# Designing a minibinder against a PepSY domain-containing protein

Our target was a PepSY domain-containing protein from Hyphomicrobiales, and the sequence used may represent just one of its domains.

Target sequence: MCSPAGVIAQSPLHTQPNQKEKQKLAEQIAAEGLNCPRVGVVDDAGKDDRGTMIRIHCRSLNGSASWDVRGIAAKGTDGLRFEAW

The site took in a helical stretch of the target from Gln19 to Glu32, loops carrying Gly33, Leu34, Asn35, Pro37, Ser60, Leu61 and Asn62, and the strand residues Trp67, Val69 and Ala84. Facing it was a 93-residue helical minibinder.

Starting binder: EEEEEEEFSEARVAAIMEKARPVVARLAERIKASGKLTPESARAIKRELKKERYSFARSVGVSSVTANSALNEVLYDMLPPELRAAFRRYFGV

Predicted starting complex, target first:
């Protein structure tokens, strides 16, 4: 597979991730010590001096709660960093 | 490679979260005793949760993502309200 690293970061932000991309996001978010077991809609969140941002909608393990995670595609990097919204 | 979406009944989720409680209990007490979360302490807690995630996932038979979620969500539930806002800021619950 010749896809660029960080498929979500390379895709148009208005295009929603498929299940494989959602699973990869969930794994990447968990790797940074945040919680997003169920990735839903991903929205463009603009940009600032840290880079291009996305808003990742998350649902809790049992689906009863929801929150957001910020993904940051920093200028000059291939991957996303994550922080709590 | 893998395309999977774990789906669990309410009863299964409850059981997973109950098993997570003793795993994070000392972390919860440490956070409560300190009375605050800082970038430094949050980073240290994330490292400890990462250490526990693999063993927990194996013990309950779930993916590492599900294990991570259970540990974080139970830890959050064990904190008093004033600490939950700080926890959410650093851990995304």
């Amino acid at each position: 597979m010749c896809s660029p690293a960080g498929v979500i970061a390379q895709s148009p932000l208005h295009t929603q991730p498929n299940q494989k991309e959602k699973q990869k996001l969930a794994e990447q978010i968990a790797a940074e010590g945040l919680n997003c077991p169920r990735v839903g809609v991903v929205d463009d969140a603009g940009k600032d001096d840290r880079g291009t941002m996305i808003r990742i909608h998350c649902r809790s393990l049992n689906g009863s709660a929801s929150w957001d995670v910020r993904g940051i595609a920093a200028k000059g990097t291939d991957g996303l960093r994550f922080e709590a919204w | 490679e893998e395309e999977e979406e774990e789906e669990f009944s309410e009863a299964r989720v409850a059981a997973i979260m109950e098993k997570a409680r003793p795993v994070v209990a000392r972390l919860a007490e440490r956070i409560k005793a300190s009375g605050k979360l800082t970038p430094e302490s949050a980073r240290a807690i994330k490292r400890e949760l990462k250490k526990e995630r693999y063993s927990f996932a194996r013990s309950v038979g779930v993916s590492s993502v599900t294990a991570n979620s259970a540990l974080n969500e139970v830890l959050y539930d064990m904190l008093p309200p004033e600490l939950r806002a700080a926890f959410r800021r650093y851990f995304g619950v």

Nothing was measured at the bench: all structures and effects on binding were computed. At each step, a script mutated the running best, and the variant was compared with that parent.

## The binder's N-terminal loop and central contacts

We began with E4Y, which left us with an equally good binder in the prediction. Binder Glu4 had no lasting contact, whereas tyrosine lay against target Gln23 and hydrogen-bonded to the backbone of Lys22 and Gln23. The new contacts brought no evident gain, so the starting design stayed.

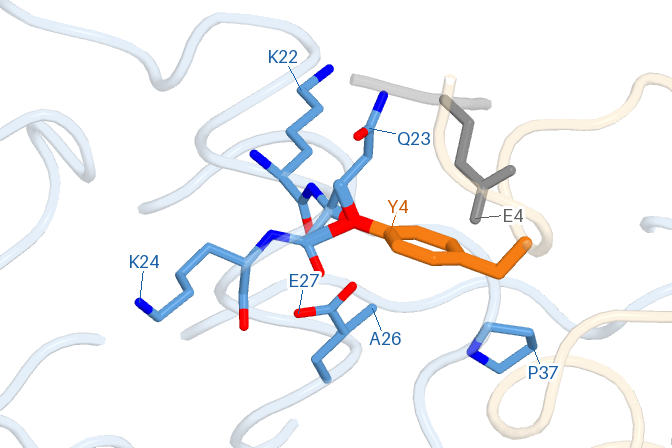
E4Y near target Lys22 and Gln23, with the old binder overlaid on the new pose, the old side chain gray, the new one orange and target residues blue. Throughout, dashed lines are the polar contacts of just the one model drawn; the text counts only contacts that most of the models share.

A70I/F91Q made the modelled binder far less sticky, and was dropped. Binder Ala70, in helix 3, had grazed target Leu61, while Phe91, in helix 4, had shared a backbone hydrogen bond with target Asn35. The variant could not be placed reliably on the target. Isoleucine may have crowded its neighbours, or losing the aromatic ring may have unsettled the backbone pairing; we could not separate the two.

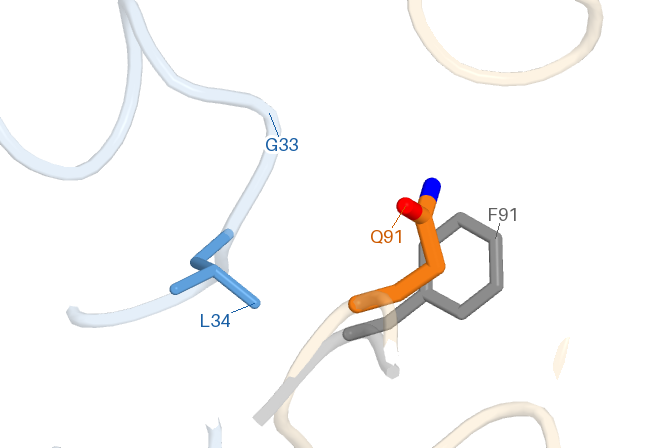
F91Q with target Gly33 and Leu34.

Predicted affinity for the E4V variant stayed about the same, and it was not kept. Valine only brushed target Gln23, where glutamate had made no stable contact. With acidic, aromatic and branched side chains performing alike, binder position 4 seemed to matter little.

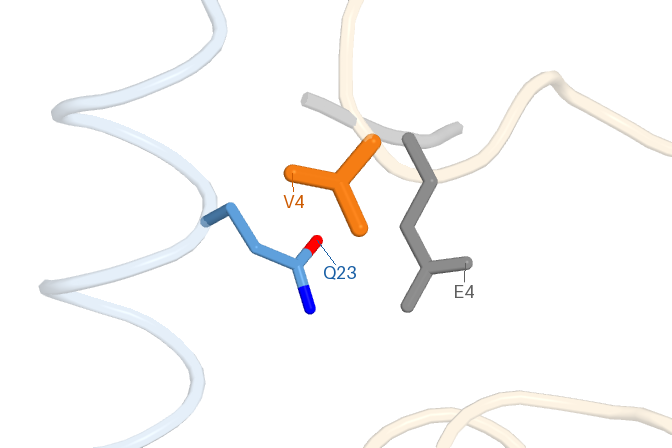
E4V with target Gln23.

R53K/S69A gave a stronger predicted binder and became the running best. In binder helix 2, lysine lost the hydrogen bond from Arg53 to the backbone of target Ala30. In helix 3, Ser69 had hydrogen-bonded to target Asn35 and touched Pro37; alanine gave up that bond and nestled against Pro37 and Leu61, plausible partners for a methyl group.

The pose shifted too. Binder Phe8, Met17 and Val65 reached target Leu61, Asn62 and Pro37, respectively, while binder Lys46, Asn68 and Asn72 lost interactions along target Gly33 to Asn35. Neither mutation could claim the gain alone.

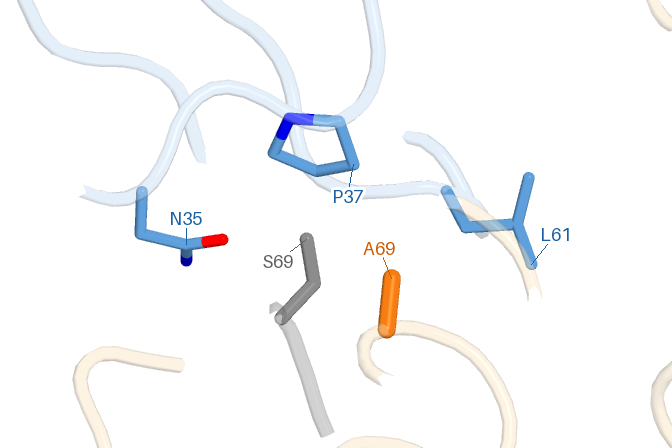
S69A with target Asn35, Pro37 and Leu61.

F8M left the modelled binder no more or less sticky, so phenylalanine stayed. Binder Phe8 had rested against target Arg38 and Leu61, with a backbone hydrogen bond to Arg38. Methionine merely skimmed both, suggesting that these loop contacts were dispensable.

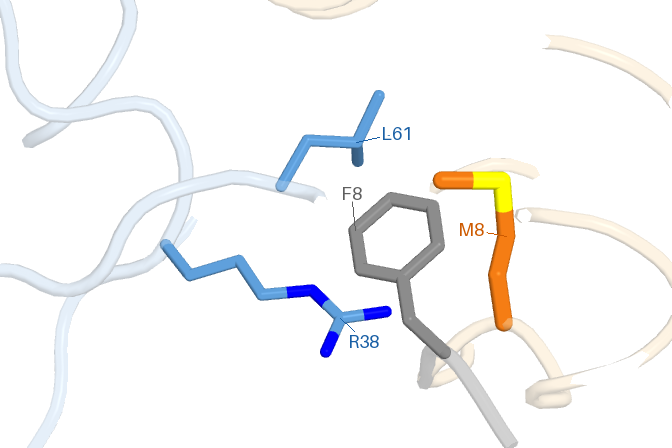
F8M with target Arg38 and Leu61.

## The rim of the interface

Predicted affinity for V60E went up, and it was carried forward. Neither valine nor glutamate at this position in binder helix 2 held a contact with the target, so any effect was presumably indirect. The pose moved: binder Lys46 met target Gly33, Asn68 met Ala30, and Lys53 hydrogen-bonded to the Ala30 backbone. Meanwhile, binder Phe8 left target Leu61, and Met17 and Glu73 lost interactions with Asn62. The contacts did not reveal why glutamate favored this arrangement.

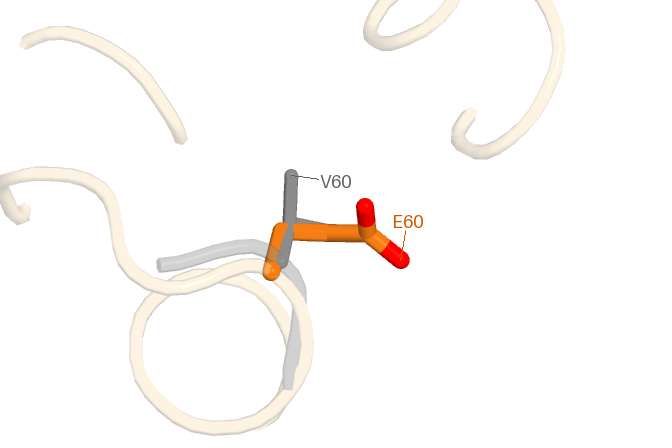
V60E, with the old binder overlaid on the new pose and no target residue near enough to draw.

E5Q/R89Y left us with a weaker predicted binder and was discarded. Binder Glu5 had hydrogen-bonded to target Gln19, which glutamine only grazed. In helix 4, tyrosine lost Arg89's faint contact with target Ala84. The pose shifted, bringing binder Phe8 back to target Arg38 and Leu61 but separating Val13 from target Asn62, Lys46 from Gly33 and Lys53 from Ala30. Either mutation, or both, could have been responsible.

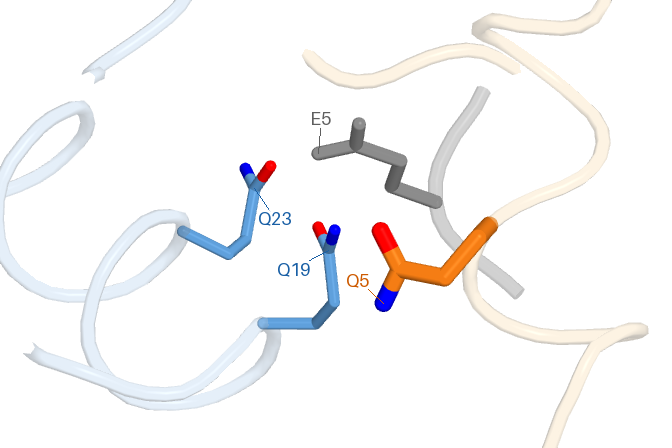
E5Q with target Gln19 and Gln23.

## Around the target's Leu34 and Asn35

N72L/G92A rendered the binder stickier in the model and became the running best. In binder helix 3, leucine lay against target Asn35, as asparagine had. Near the C-terminus, Ala92 kept glycine's backbone hydrogen bond to target Trp67 and added contacts with Leu34 and Ala84. Its methyl group plausibly filled a small nonpolar space, although leucine might also have contributed, for instance by stabilizing its helix.

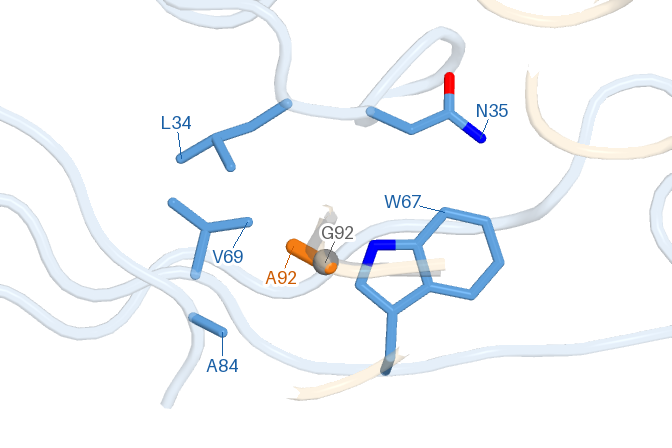
G92A with target Leu34, Asn35, Trp67, Val69 and Ala84.

## The binder's outer surface and the flanks of the site

Predicted affinity for S34D was essentially unchanged, and serine was retained. This position in binder helix 1 had no persistent target contact with either side chain, so the added charge had no obvious partner.

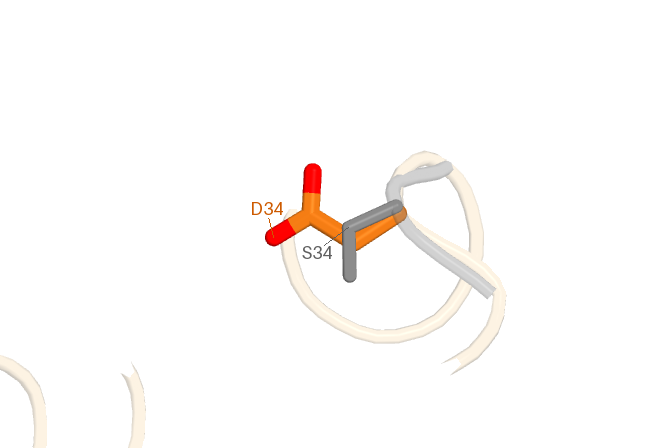
S34D, with no target residue near enough to draw.

T66V/R89K gave an equally good binder in the prediction and was not adopted. In binder helix 3, valine sat against target Leu61 just as the similarly shaped threonine had. Lys89, like arginine, only brushed target Ala84.

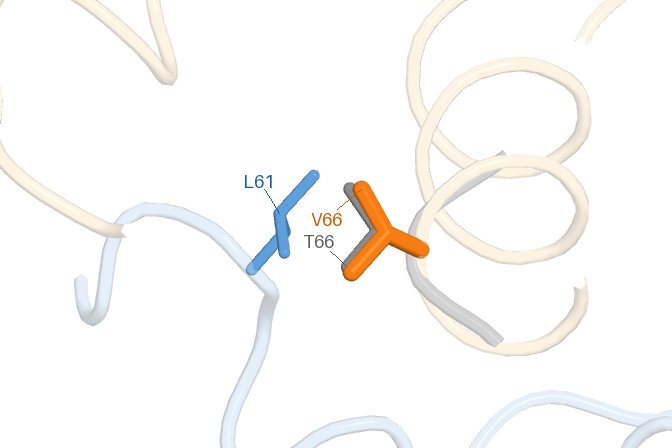
T66V with target Leu61.

K53R/R89K made the modelled binder about as sticky as the running best, which stayed in place. Arginine at binder position 53 made the same hydrogen bond as lysine to the backbone of target Ala30; both are long donors suited to reaching a carbonyl. Position 89 again stayed at the margin of target Ala84.

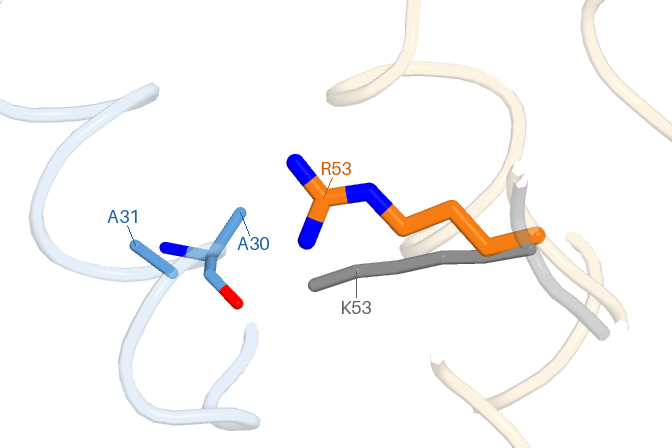
K53R with target Ala30 and Ala31.

Predicted affinity for E5V/K53R also held level, and the pair was set aside. Binder Arg53 preserved the bond to target Ala30, while Val5 lost glutamate's hydrogen bond to target Gln19 and only just reached that residue. That bond therefore looked expendable.

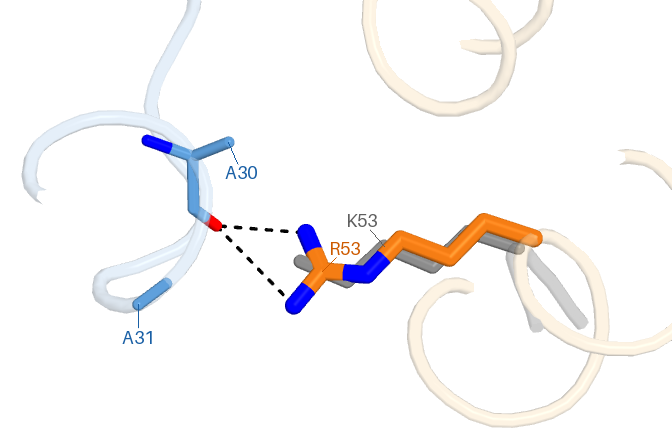
K53R beside target Ala30 and Ala31.

E5V/A85R left a binder of similar predicted strength, so nothing was carried forward. Binder Val5 again traded the hydrogen bond to target Gln19 for a glancing contact. In helix 4, neither alanine nor arginine at position 85 engaged the target. These results suggested that losing the Gln19 bond did not by itself explain the earlier setback with E5Q/R89Y.

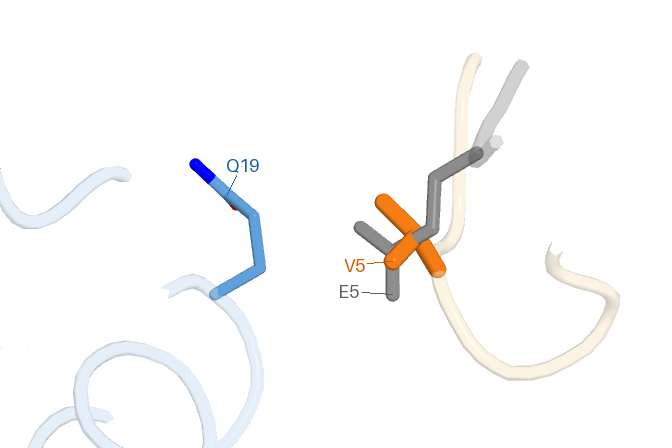
E5V with target Gln19, the old binder overlaid on the new pose.

## Where helices 2 and 3 meet the target

T66V alone rendered the modelled binder no more or less sticky, and threonine stayed. Both side chains lay against target Leu61. We could infer that their shared branched shape mattered more here than the presence of a hydroxyl.

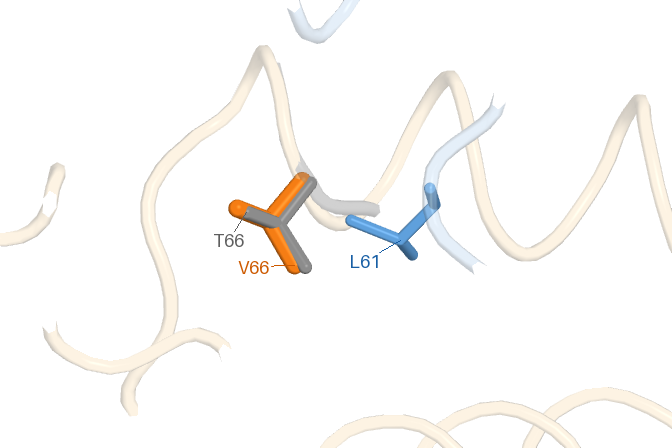
T66V beside target Leu61.

Predicted affinity for L72F went down, so leucine was retained. Phenylalanine kept this binder position's contact with target Asn35 and extended to Gly33. Touching more of the target did not help, perhaps because a bulky, rigid ring fitted this loop less comfortably than leucine.

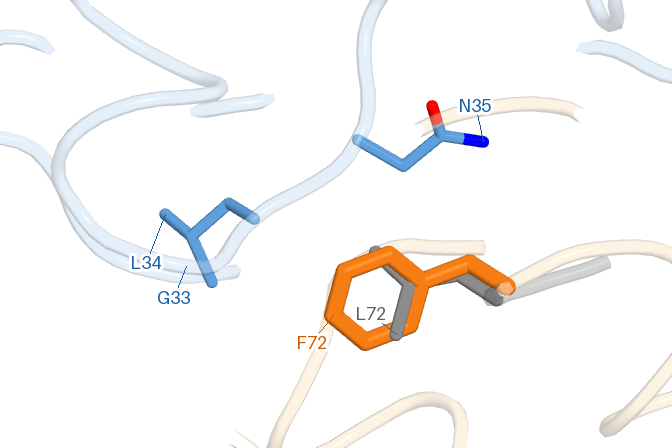
L72F with target Gly33, Leu34 and Asn35.

S59R/R89K left us with a comparable predicted binder and was not taken up. Position 59 in binder helix 2 made no lasting target contact as serine or arginine, and Lys89 kept only arginine's light touch on target Ala84.

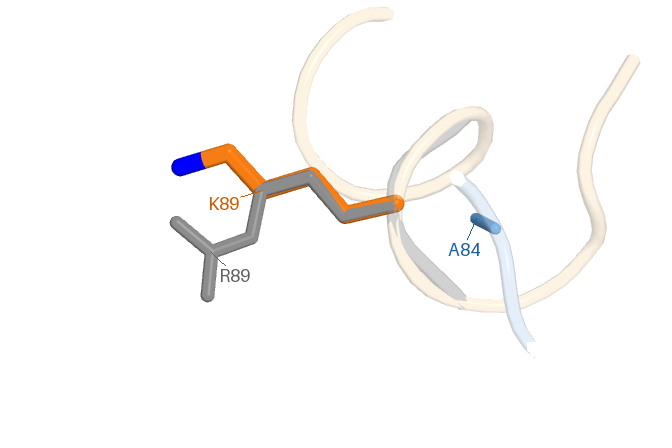
R89K with target Ala84.

K53R alone made no appreciable difference to modelled stickiness, so lysine stayed. Either binder side chain hydrogen-bonded to the backbone of target Ala30. This hinted that S69A had driven the gain from R53K/S69A, though the surrounding design had changed since then.

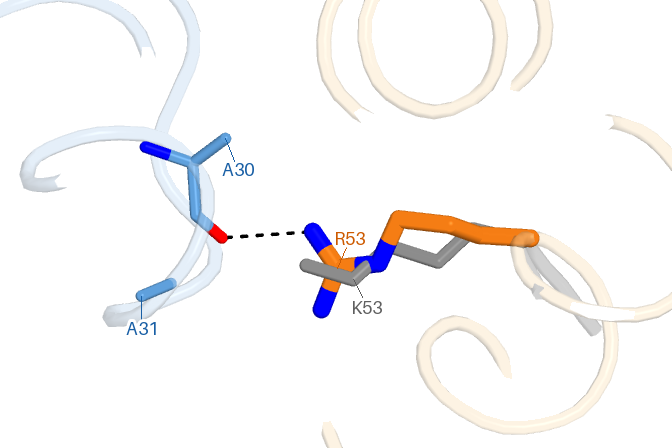
K53R next to target Ala30 and Ala31.

## What the target wants from a binder

The best design carried R53K/V60E/S69A/N72L/G92A. It was predicted to bind far better than the starting design, with a confidently modelled interface.

Final binder: EEEEEEEFSEARVAAIMEKARPVVARLAERIKASGKLTPESARAIKRELKKEKYSFARSEGVSSVTANAALLEVLYDMLPPELRAAFRRYFAV

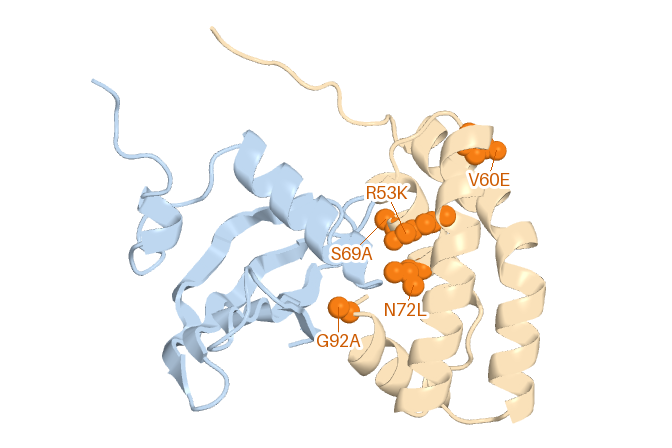
The whole final complex, with the target pale blue, the binder pale orange and side chains that differ from the start as orange spheres.

The predictions favored an interface centred on binder helix 3. Val65 lay against target Ala26, Glu27 and Pro37, while Asn68 and Glu73 supplied hydrogen bonds to target Leu34, Asn35 and Leu61; these binder residues were never varied. Among those that were, the models favored a small nonpolar side chain at 69, facing target Pro37 and Leu61, and leucine at 72, facing Asn35. Threonine or valine served at 66.

At the binder's C-terminus, the favored design paired the backbones of Phe91 and Ala92 with target Asn35 and Trp67, placing alanine's methyl beside Leu34 and Ala84. Both alanines and Leu72 arrived in double mutations, so their individual worth remained uncertain. In helix 2, the predictions accepted lysine or arginine at 53 and preferred glutamate to valine at 60, despite its lack of direct contact.

The predictions argued against phenylalanine at binder position 72, against E5Q/R89Y and, most strongly, against A70I/F91Q. They offered little reward for the changes tried at 4, 8, 34, 59 or 85. Overall, they favored a close fit of modest side chains against the target's loops, with hydrogen bonds to its backbone preserved.